Biochemist: This helical site on programmed cell death protein 4 mixes exposed hydrophobic side chains with acidic and basic ones. How does a nanobody cover the greasy patch while satisfying the charges around it?

The target sequence is: MSRGGLRIDNQWGAGGGQRPVIQLIKEVNLLLKEYILSGDSKEAERCLRDLEVPHFHHEFVYEAIVLVLESKGEKTLRMVLQLLKSLSASSVITVDQMRRGFERVYMDIAEINIDVPRAYYILEQFVDKSFVMGIIDVKLRDLCPCRGRKRFVSEGDGGVVKHESY

The starting nanobody is: EVQLVESGGGLVQPGRSLTLSCAASGFTVSTRFMGWYRQAPGKQRELVAAIYEGDTDYADSVKGRFTISRDNAKNSIYLQMNSLRPEDTALYYCARIRRTSIDGASVWGQGTQVTVSS

Modelled complex:
Amino acid sequence: MSRGGLRIDNQWGAGGGQRPVIQLIKEVNLLLKEYILSGDSKEAERCLRDLEVPHFHHEFVYEAIVLVLESKGEKTLRMVLQLLKSLSASSVITVDQMRRGFERVYMDIAEINIDVPRAYYILEQFVDKSFVMGIIDVKLRDLCPCRGRKRFVSEGDGGVVKHESY
Amino acid sequence: EVQLVESGGGLVQPGRSLTLSCAASGFTVSTRFMGWYRQAPGKQRELVAAIYEGDTDYADSVKGRFTISRDNAKNSIYLQMNSLRPEDTALYYCARIRRTSIDGASVWGQGTQVTVSS
Repeated sequence: MSRGGLRIDNQWGAGGGQRPVIQLIKEVNLLLKEYILSGDSKEAERCLRDLEVPHFHHEFVYEAIVLVLESKGEKTLRMVLQLLKSLSASSVITVDQMRRGFERVYMDIAEINIDVPRAYYILEQFVDKSFVMGIIDVKLRDLCPCRGRKRFVSEGDGGVVKHESY
Repeated sequence: EVQLVESGGGLVQPGRSLTLSCAASGFTVSTRFMGWYRQAPGKQRELVAAIYEGDTDYADSVKGRFTISRDNAKNSIYLQMNSLRPEDTALYYCARIRRTSIDGASVWGQGTQVTVSS
């Protein structure tokens, strides 16, 4: 029946996979939600490997960051940071895949902000902590869109506390 | 402001076709996980078709009969419903699907009624 149905190859992120991209997004989000409930990063890593889609791992990074933005919880932010660090350390997610995932979020942040009013602020915090933990480099941190960003490097000019409507 | 506005519903005889339309404003459909849900009386709302970039997916009950499509220039999605059956009778909703939960949406339209009866 449907599960063994027509296989669709497409150019989006998948190198001719047997599973549609929509199905992979569903499976990744289920994996992430189970990880948030359990805290078991080793099990999450095993589940990601069992999907057998290493070419999709940059999308895993994207989905993990979006989960942080939509959850708005400090716990979820910390847990996803720990997971990405673990997956980087085990080389399940490569440096390039990490970069591609973060850049994809940067590109989409304005659209995400439609549903998540504090999206830019939460993303900046996530990105800064990712840099401190060694998950990303300074170049990728500095590419983060700074809408609403407080001036950490300004010498007394107006920041986002000072970018706010007067 | 984000809105989804459905149109194209109506009363049709079994075996006929309808096209539903959904115009989006306040965001761009081309980069979003979009879909059509339906809710029959006394039933839970169910996803019937989804589109994300160049990929589509369908509920088994409509596969081969329904086609979801997108027109980026009009910022709209469509549902072509062929070979309609009485069990397709439902309130049909256009939605922006929540990536973290496909059972729900971040934005819903108000719905358009499709009634299939002889």

Structural biologist: All the structures and binding effects here are computed, not measured. With each chain numbered sequentially, binder Phe33 in CDR1 and Tyr52 and Asp55 in CDR2 cover the patch formed by target Val21, Ile22 and Ile25. In CDR3, Arg96 pairs with target Asp115, and Arg99 with target Glu63.

Biochemist: What happens to binding in the Arg99Tyr + Ile102Trp mutant?

Structural biologist: It likely goes down. In the starting CDR3, Arg99 lies against target Tyr62 as well as pairing with Glu63, and Ile102 rests on target Lys26. The mutant cannot be placed reliably. Losing the salt bridge is a plausible cause, but either bulky ring could contribute.

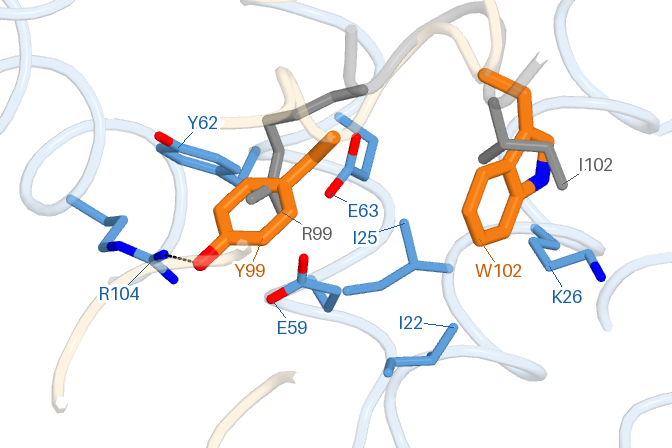
Arg99Tyr + Ile102Trp, with old side chains gray, new ones orange and target residues, including Lys26, Tyr62 and Glu63, blue. These views use one predicted model apiece and draw its polar contacts as dashes; the text follows the consensus of the predictions, so the two can differ.

Biochemist: If we introduce Phe33Ser + Thr100Asp, should we expect the binder to improve?

Structural biologist: No, expect a decline. Binder Phe33 covers target Ile22, and Thr100 in CDR3 hydrogen-bonds to target Glu70. The new geometry is uncertain, but serine offers little hydrophobic surface, and aspartate might repel that glutamate.

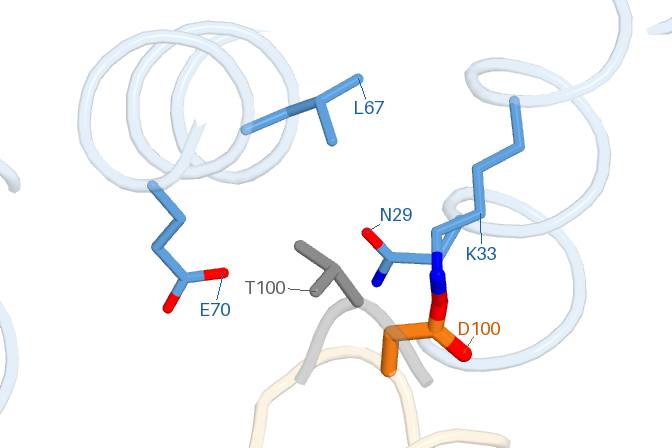
Thr100Asp beside target Asn29, Lys33, Leu67 and Glu70.

Biochemist: How's binding affected by Arg99Lys?

Structural biologist: Negatively, the predictions say, and no dependable bound arrangement emerges. Lysine keeps the positive charge, so I infer that arginine's reach or flat guanidinium group matters beside target Tyr62 and Glu63.

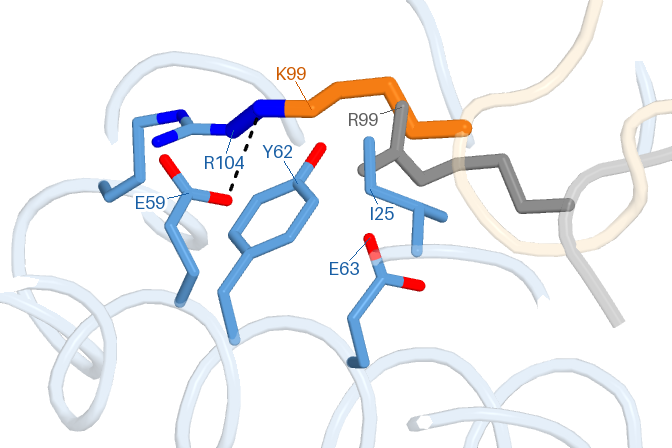
Arg99Lys with target Tyr62, Glu63 and Arg104.

Biochemist: So if I introduce Gly26Leu, does binding go down?

Structural biologist: No, it is predicted to hold steady. This CDR1 glycine only grazes target Ile114, so there may be little to lose, although where the leucine sits is unresolved. The starting design remains the current lead.

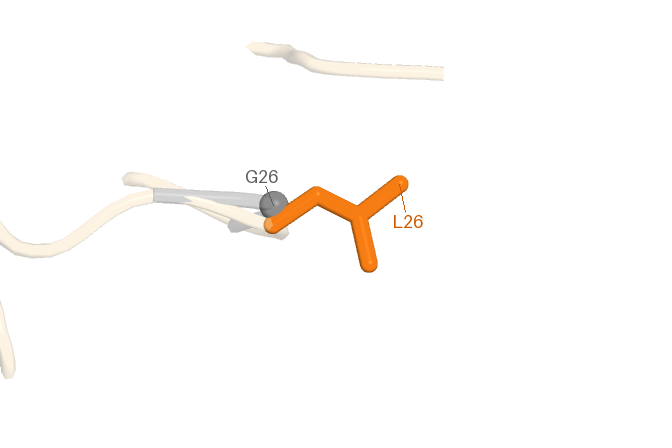
Gly26Leu laid onto the earlier design's pose, with no target residue close enough to draw.

Biochemist: What happens with Thr56Phe?

Structural biologist: Binding likely stays put. Thr56 in CDR2 just brushes target Ile22, and phenylalanine only skims Ile22 and Trp12 of the target. The ring presumably buries too little surface to matter.

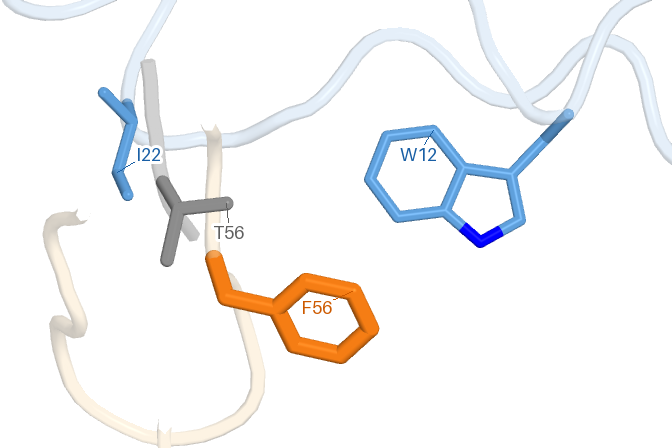
Thr56Phe near target Trp12 and Ile22.

Biochemist: Should we expect an improvement from Asp55Tyr + Ile102Glu?

Structural biologist: No, expect no meaningful change. Binder Asp55 touches target Val21 and Ile22 and hydrogen-bonds to the Val21 backbone, whereas tyrosine keeps only the Val21 packing. Binder position 102 trades packing against target Lys26 for a hydrogen bond from its own backbone. The binder also shifts, so losses and gains may cancel.

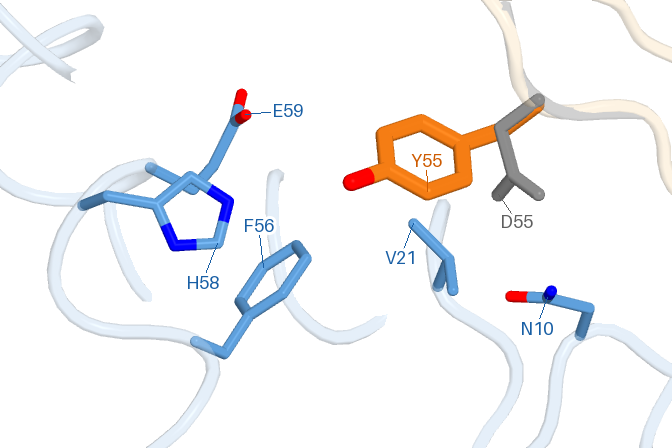
Asp55Tyr near target Val21, Phe56 and His58, with the old binder laid onto the new pose.

Biochemist: How's binding affected by Phe33Tyr + Tyr52His?

Structural biologist: Negatively, by prediction. Binder Tyr52 spans target Val21, Ile22 and Ile25 and hydrogen-bonds to target Arg104, while binder Phe33 helps cover Ile22. The new contacts are uncertain, but both mutations add polarity over a hydrophobic patch, and histidine has a shorter reach.

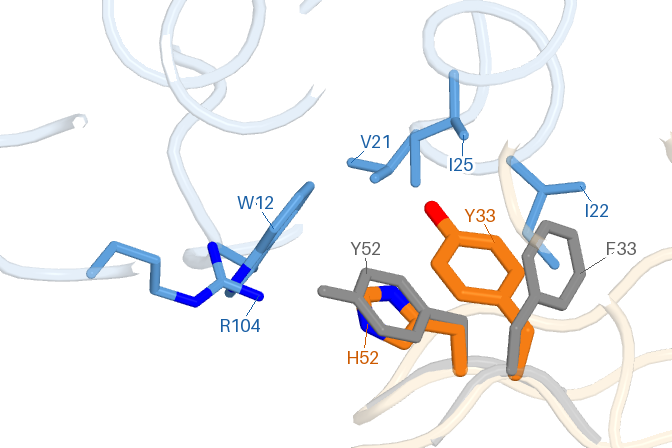
Phe33Tyr + Tyr52His laid onto the earlier design's pose, with target Val21, Ile22, Ile25 and Arg104.

Biochemist: If I introduce Asp57Met, does binding go down?

Structural biologist: No, it should hold steady. Asp57 in CDR2 hardly reaches target Ile22, while methionine settles against it as the binder shifts. That extra packing brings no clear benefit, so we still have the starting design as the current lead.

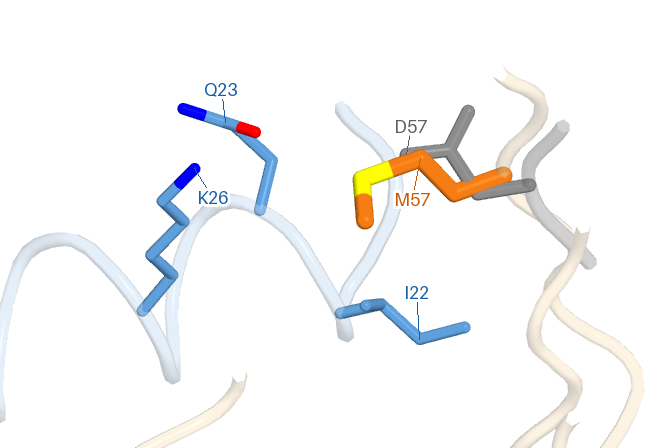
Asp57Met beside target Ile22, Gln23 and Lys26.

Biochemist: What happens to binding with Phe33Leu + Thr100Ser?

Structural biologist: It likely goes up, and this becomes the current lead. Leucine still covers target Ile22. Serine keeps the hydrogen bonds to target Lys33 and Glu70 but gives up contact with Leu67. The binder moves, bringing its Ala50 against target Ile22. Smaller side chains may allow a closer fit, though neither mutation can be credited alone.

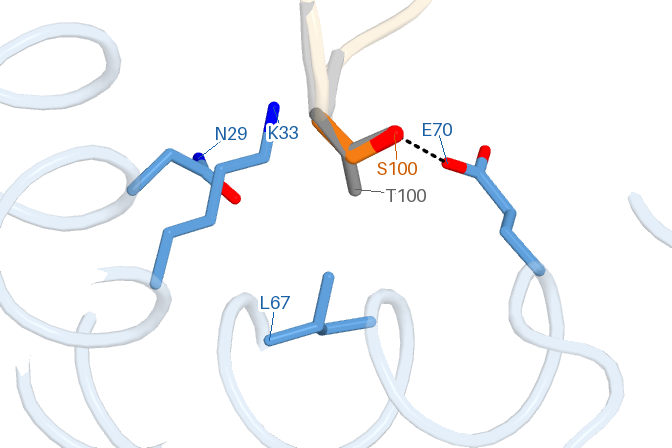
Thr100Ser with target Asn29, Lys33, Leu67 and Glu70.

Biochemist: If we add Thr56Tyr + Arg96Gly to that lead, should it improve?

Structural biologist: No, expect a decline. Glycine removes the CDR3 salt bridge to target Asp115, and the binder adopts a different orientation. Tyrosine, like the threonine before it, makes only glancing contacts. I suspect the lost arginine, but this pair doesn't isolate it.

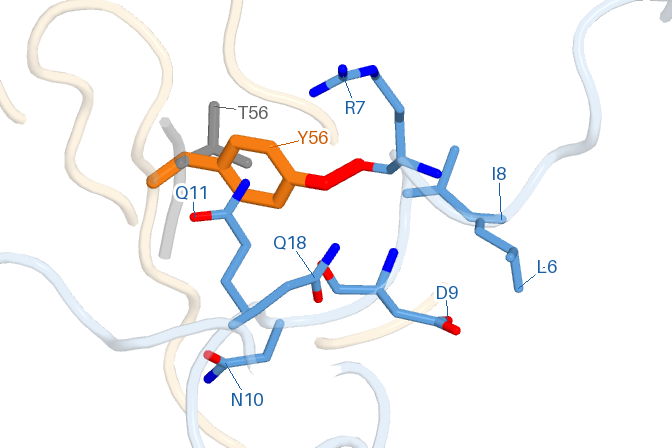
Thr56Tyr near target Ile8 and Gln18, with the old binder laid onto the new pose.

Biochemist: How's binding affected by Arg32Lys + Tyr52Arg?

Structural biologist: The predicted effect is negative. In the current lead, Arg32 in CDR1 pairs with target Glu111 and Asp115; lysine pairs with Asp108 instead. Binder Arg52 finds target Glu59 and Glu63, but leaves the hydrophobic patch and sits near positively charged target Arg104. As the binder shifts, its Asp55 loses its hydrogen bonds to the target backbone. The new salt bridges apparently cannot repay those losses.

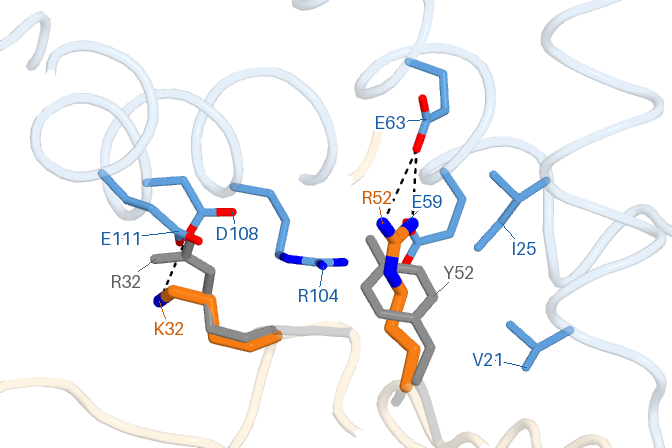
Arg32Lys + Tyr52Arg with target Glu59, Glu63, Arg104 and Asp108, the old binder laid onto the new pose.

Biochemist: So if I introduce Asp55Trp + Ser100Thr, does binding go down?

Structural biologist: Yes, it is expected to drop, and the mutant has no trustworthy placement. Binder Asp55 hydrogen-bonds to the backbone of target Val21 and Ile22, which a bulky indole is unlikely to reproduce. Restoring threonine beside target Glu70 might also undo part of the earlier gain.

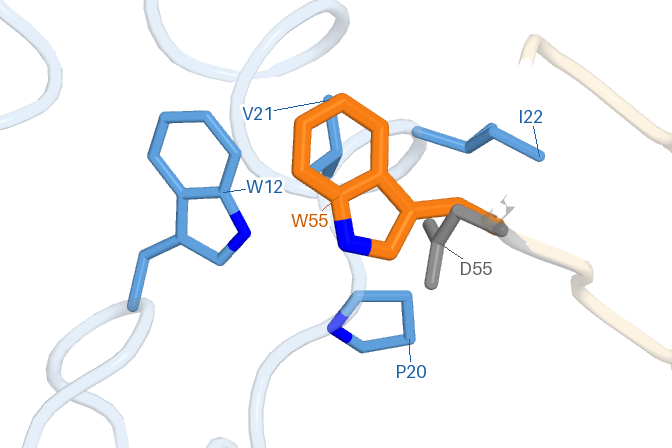
Asp55Trp laid onto the earlier design's pose, near target Pro20, Val21 and Ile22.

Biochemist: What happens in the Arg96Lys mutant?

Structural biologist: Binding likely stays put. Lysine preserves the salt bridge to target Asp115, and binder Ser100 picks up contacts with target Leu67 and Glu70. Either positive side chain seems to serve here, unlike at binder position 99. The current lead keeps arginine.

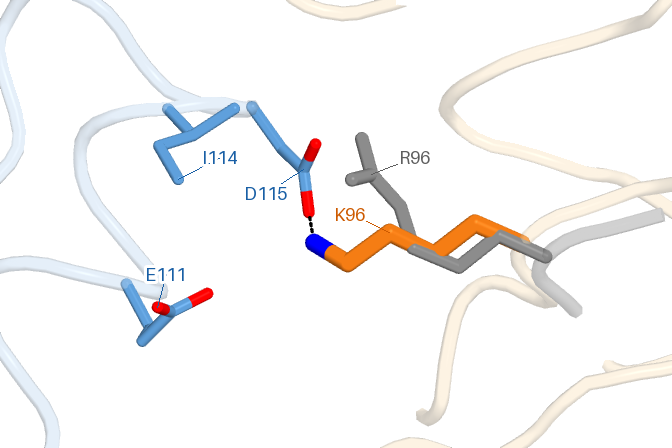
Arg96Lys beside target Glu111, Ile114 and Asp115.

Biochemist: Should we expect Ser106Glu to improve the binder?

Structural biologist: No, expect a steep decline. Ser106 in CDR3 hydrogen-bonds to target Asp115. The mutant's contacts cannot be assigned, but replacing a small hydroxyl side chain with a longer, negative one probably brings repulsion and crowding.

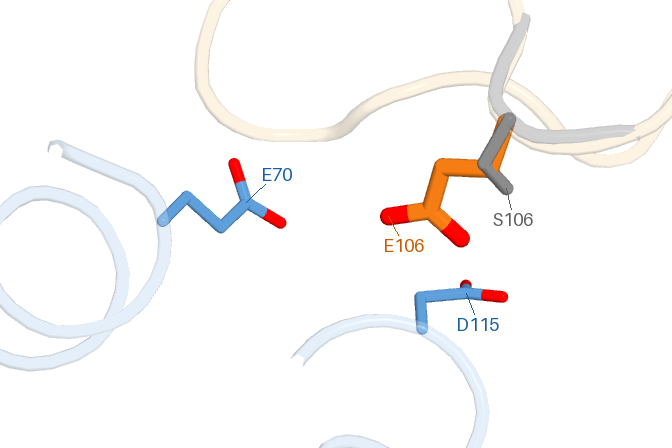
Ser106Glu laid onto the earlier design's pose, with target Glu70 and Asp115.

Biochemist: How's binding affected by Ile102Phe?

Structural biologist: Positively, according to the predictions, so it joins the current lead. Isoleucine rests on target Lys26 alone, while phenylalanine also reaches target Ile22, plausibly burying more hydrophobic surface. The earlier tryptophan here comes paired with Arg99Tyr, so that decline doesn't rule out aromatic rings.

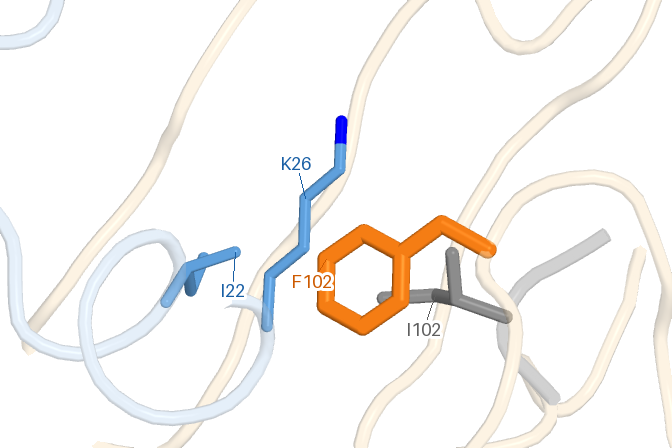
Ile102Phe with target Ile22 and Lys26.

Biochemist: And if I introduce Ser101Asp, does binding go down?

Structural biologist: No, predicted binding goes up sharply, and the mutation is kept. Both serine and aspartate at this CDR3 position only graze target Lys33. Elsewhere, binder Asp57 gains a salt bridge to target Lys26, and binder Arg96 a hydrogen bond to the target's Glu111 backbone. Binder Arg32 swaps its salt bridges with target Glu111 and Asp115 for pairing with Asp108. Attraction to Lys33 may help, but the local contacts don't explain so large a gain.

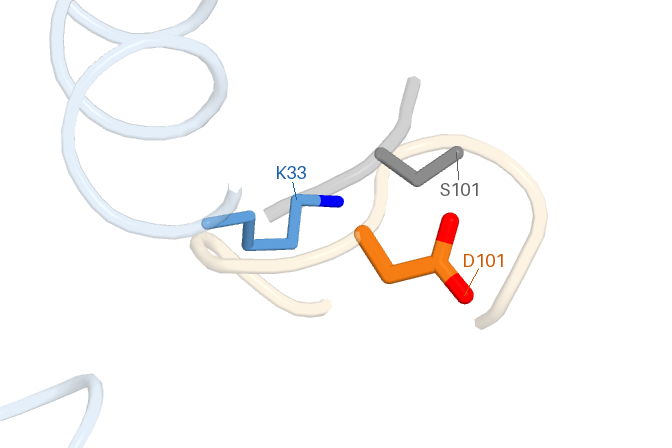
Ser101Asp near target Lys33.

Biochemist: Which design comes out best overall?

Structural biologist: The one carrying Phe33Leu + Thr100Ser + Ser101Asp + Ile102Phe. It is predicted to bind far better than the start, with a confidently modelled interface.

Its sequence is: EVQLVESGGGLVQPGRSLTLSCAASGFTVSTRLMGWYRQAPGKQRELVAAIYEGDTDYADSVKGRFTISRDNAKNSIYLQMNSLRPEDTALYYCARIRRSDFDGASVWGQGTQVTVSS

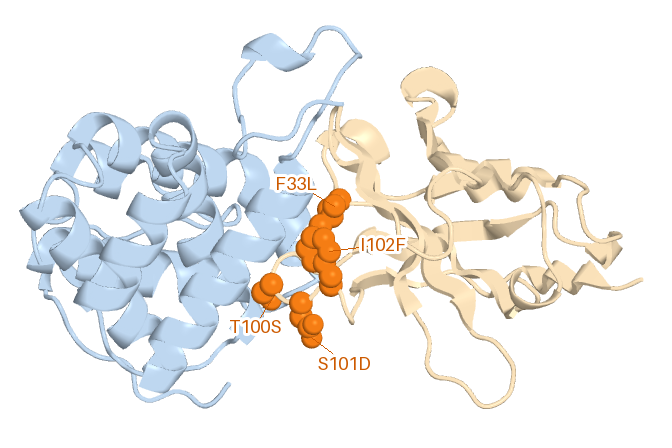
The whole final complex, with the target pale blue, the binder pale orange and side chains that differ from the start as orange spheres.

Biochemist: So what does this target want from a binder?

Structural biologist: The predictions favor hydrophobic cover around target Ile22, supplied by binder Leu33, Tyr52 and Phe102, with binder Asp55 holding the adjacent target backbone. They favor positive side chains facing the target's acids: arginine at binder position 32 for Asp108, arginine or lysine at 96 for Asp115, and arginine in particular at 99 for Glu63. Small hydroxyl side chains at binder positions 100 and 106 suit target Glu70 and Asp115, and aspartate is strongly preferred to serine at 101.

They argue against an acid at binder position 106 and, less cleanly because the mutations come in pairs, against replacing Tyr52 or stripping the charge from 96. Extra hydrophobic bulk at peripheral binder positions 26, 56 and 57 offers no predicted gain.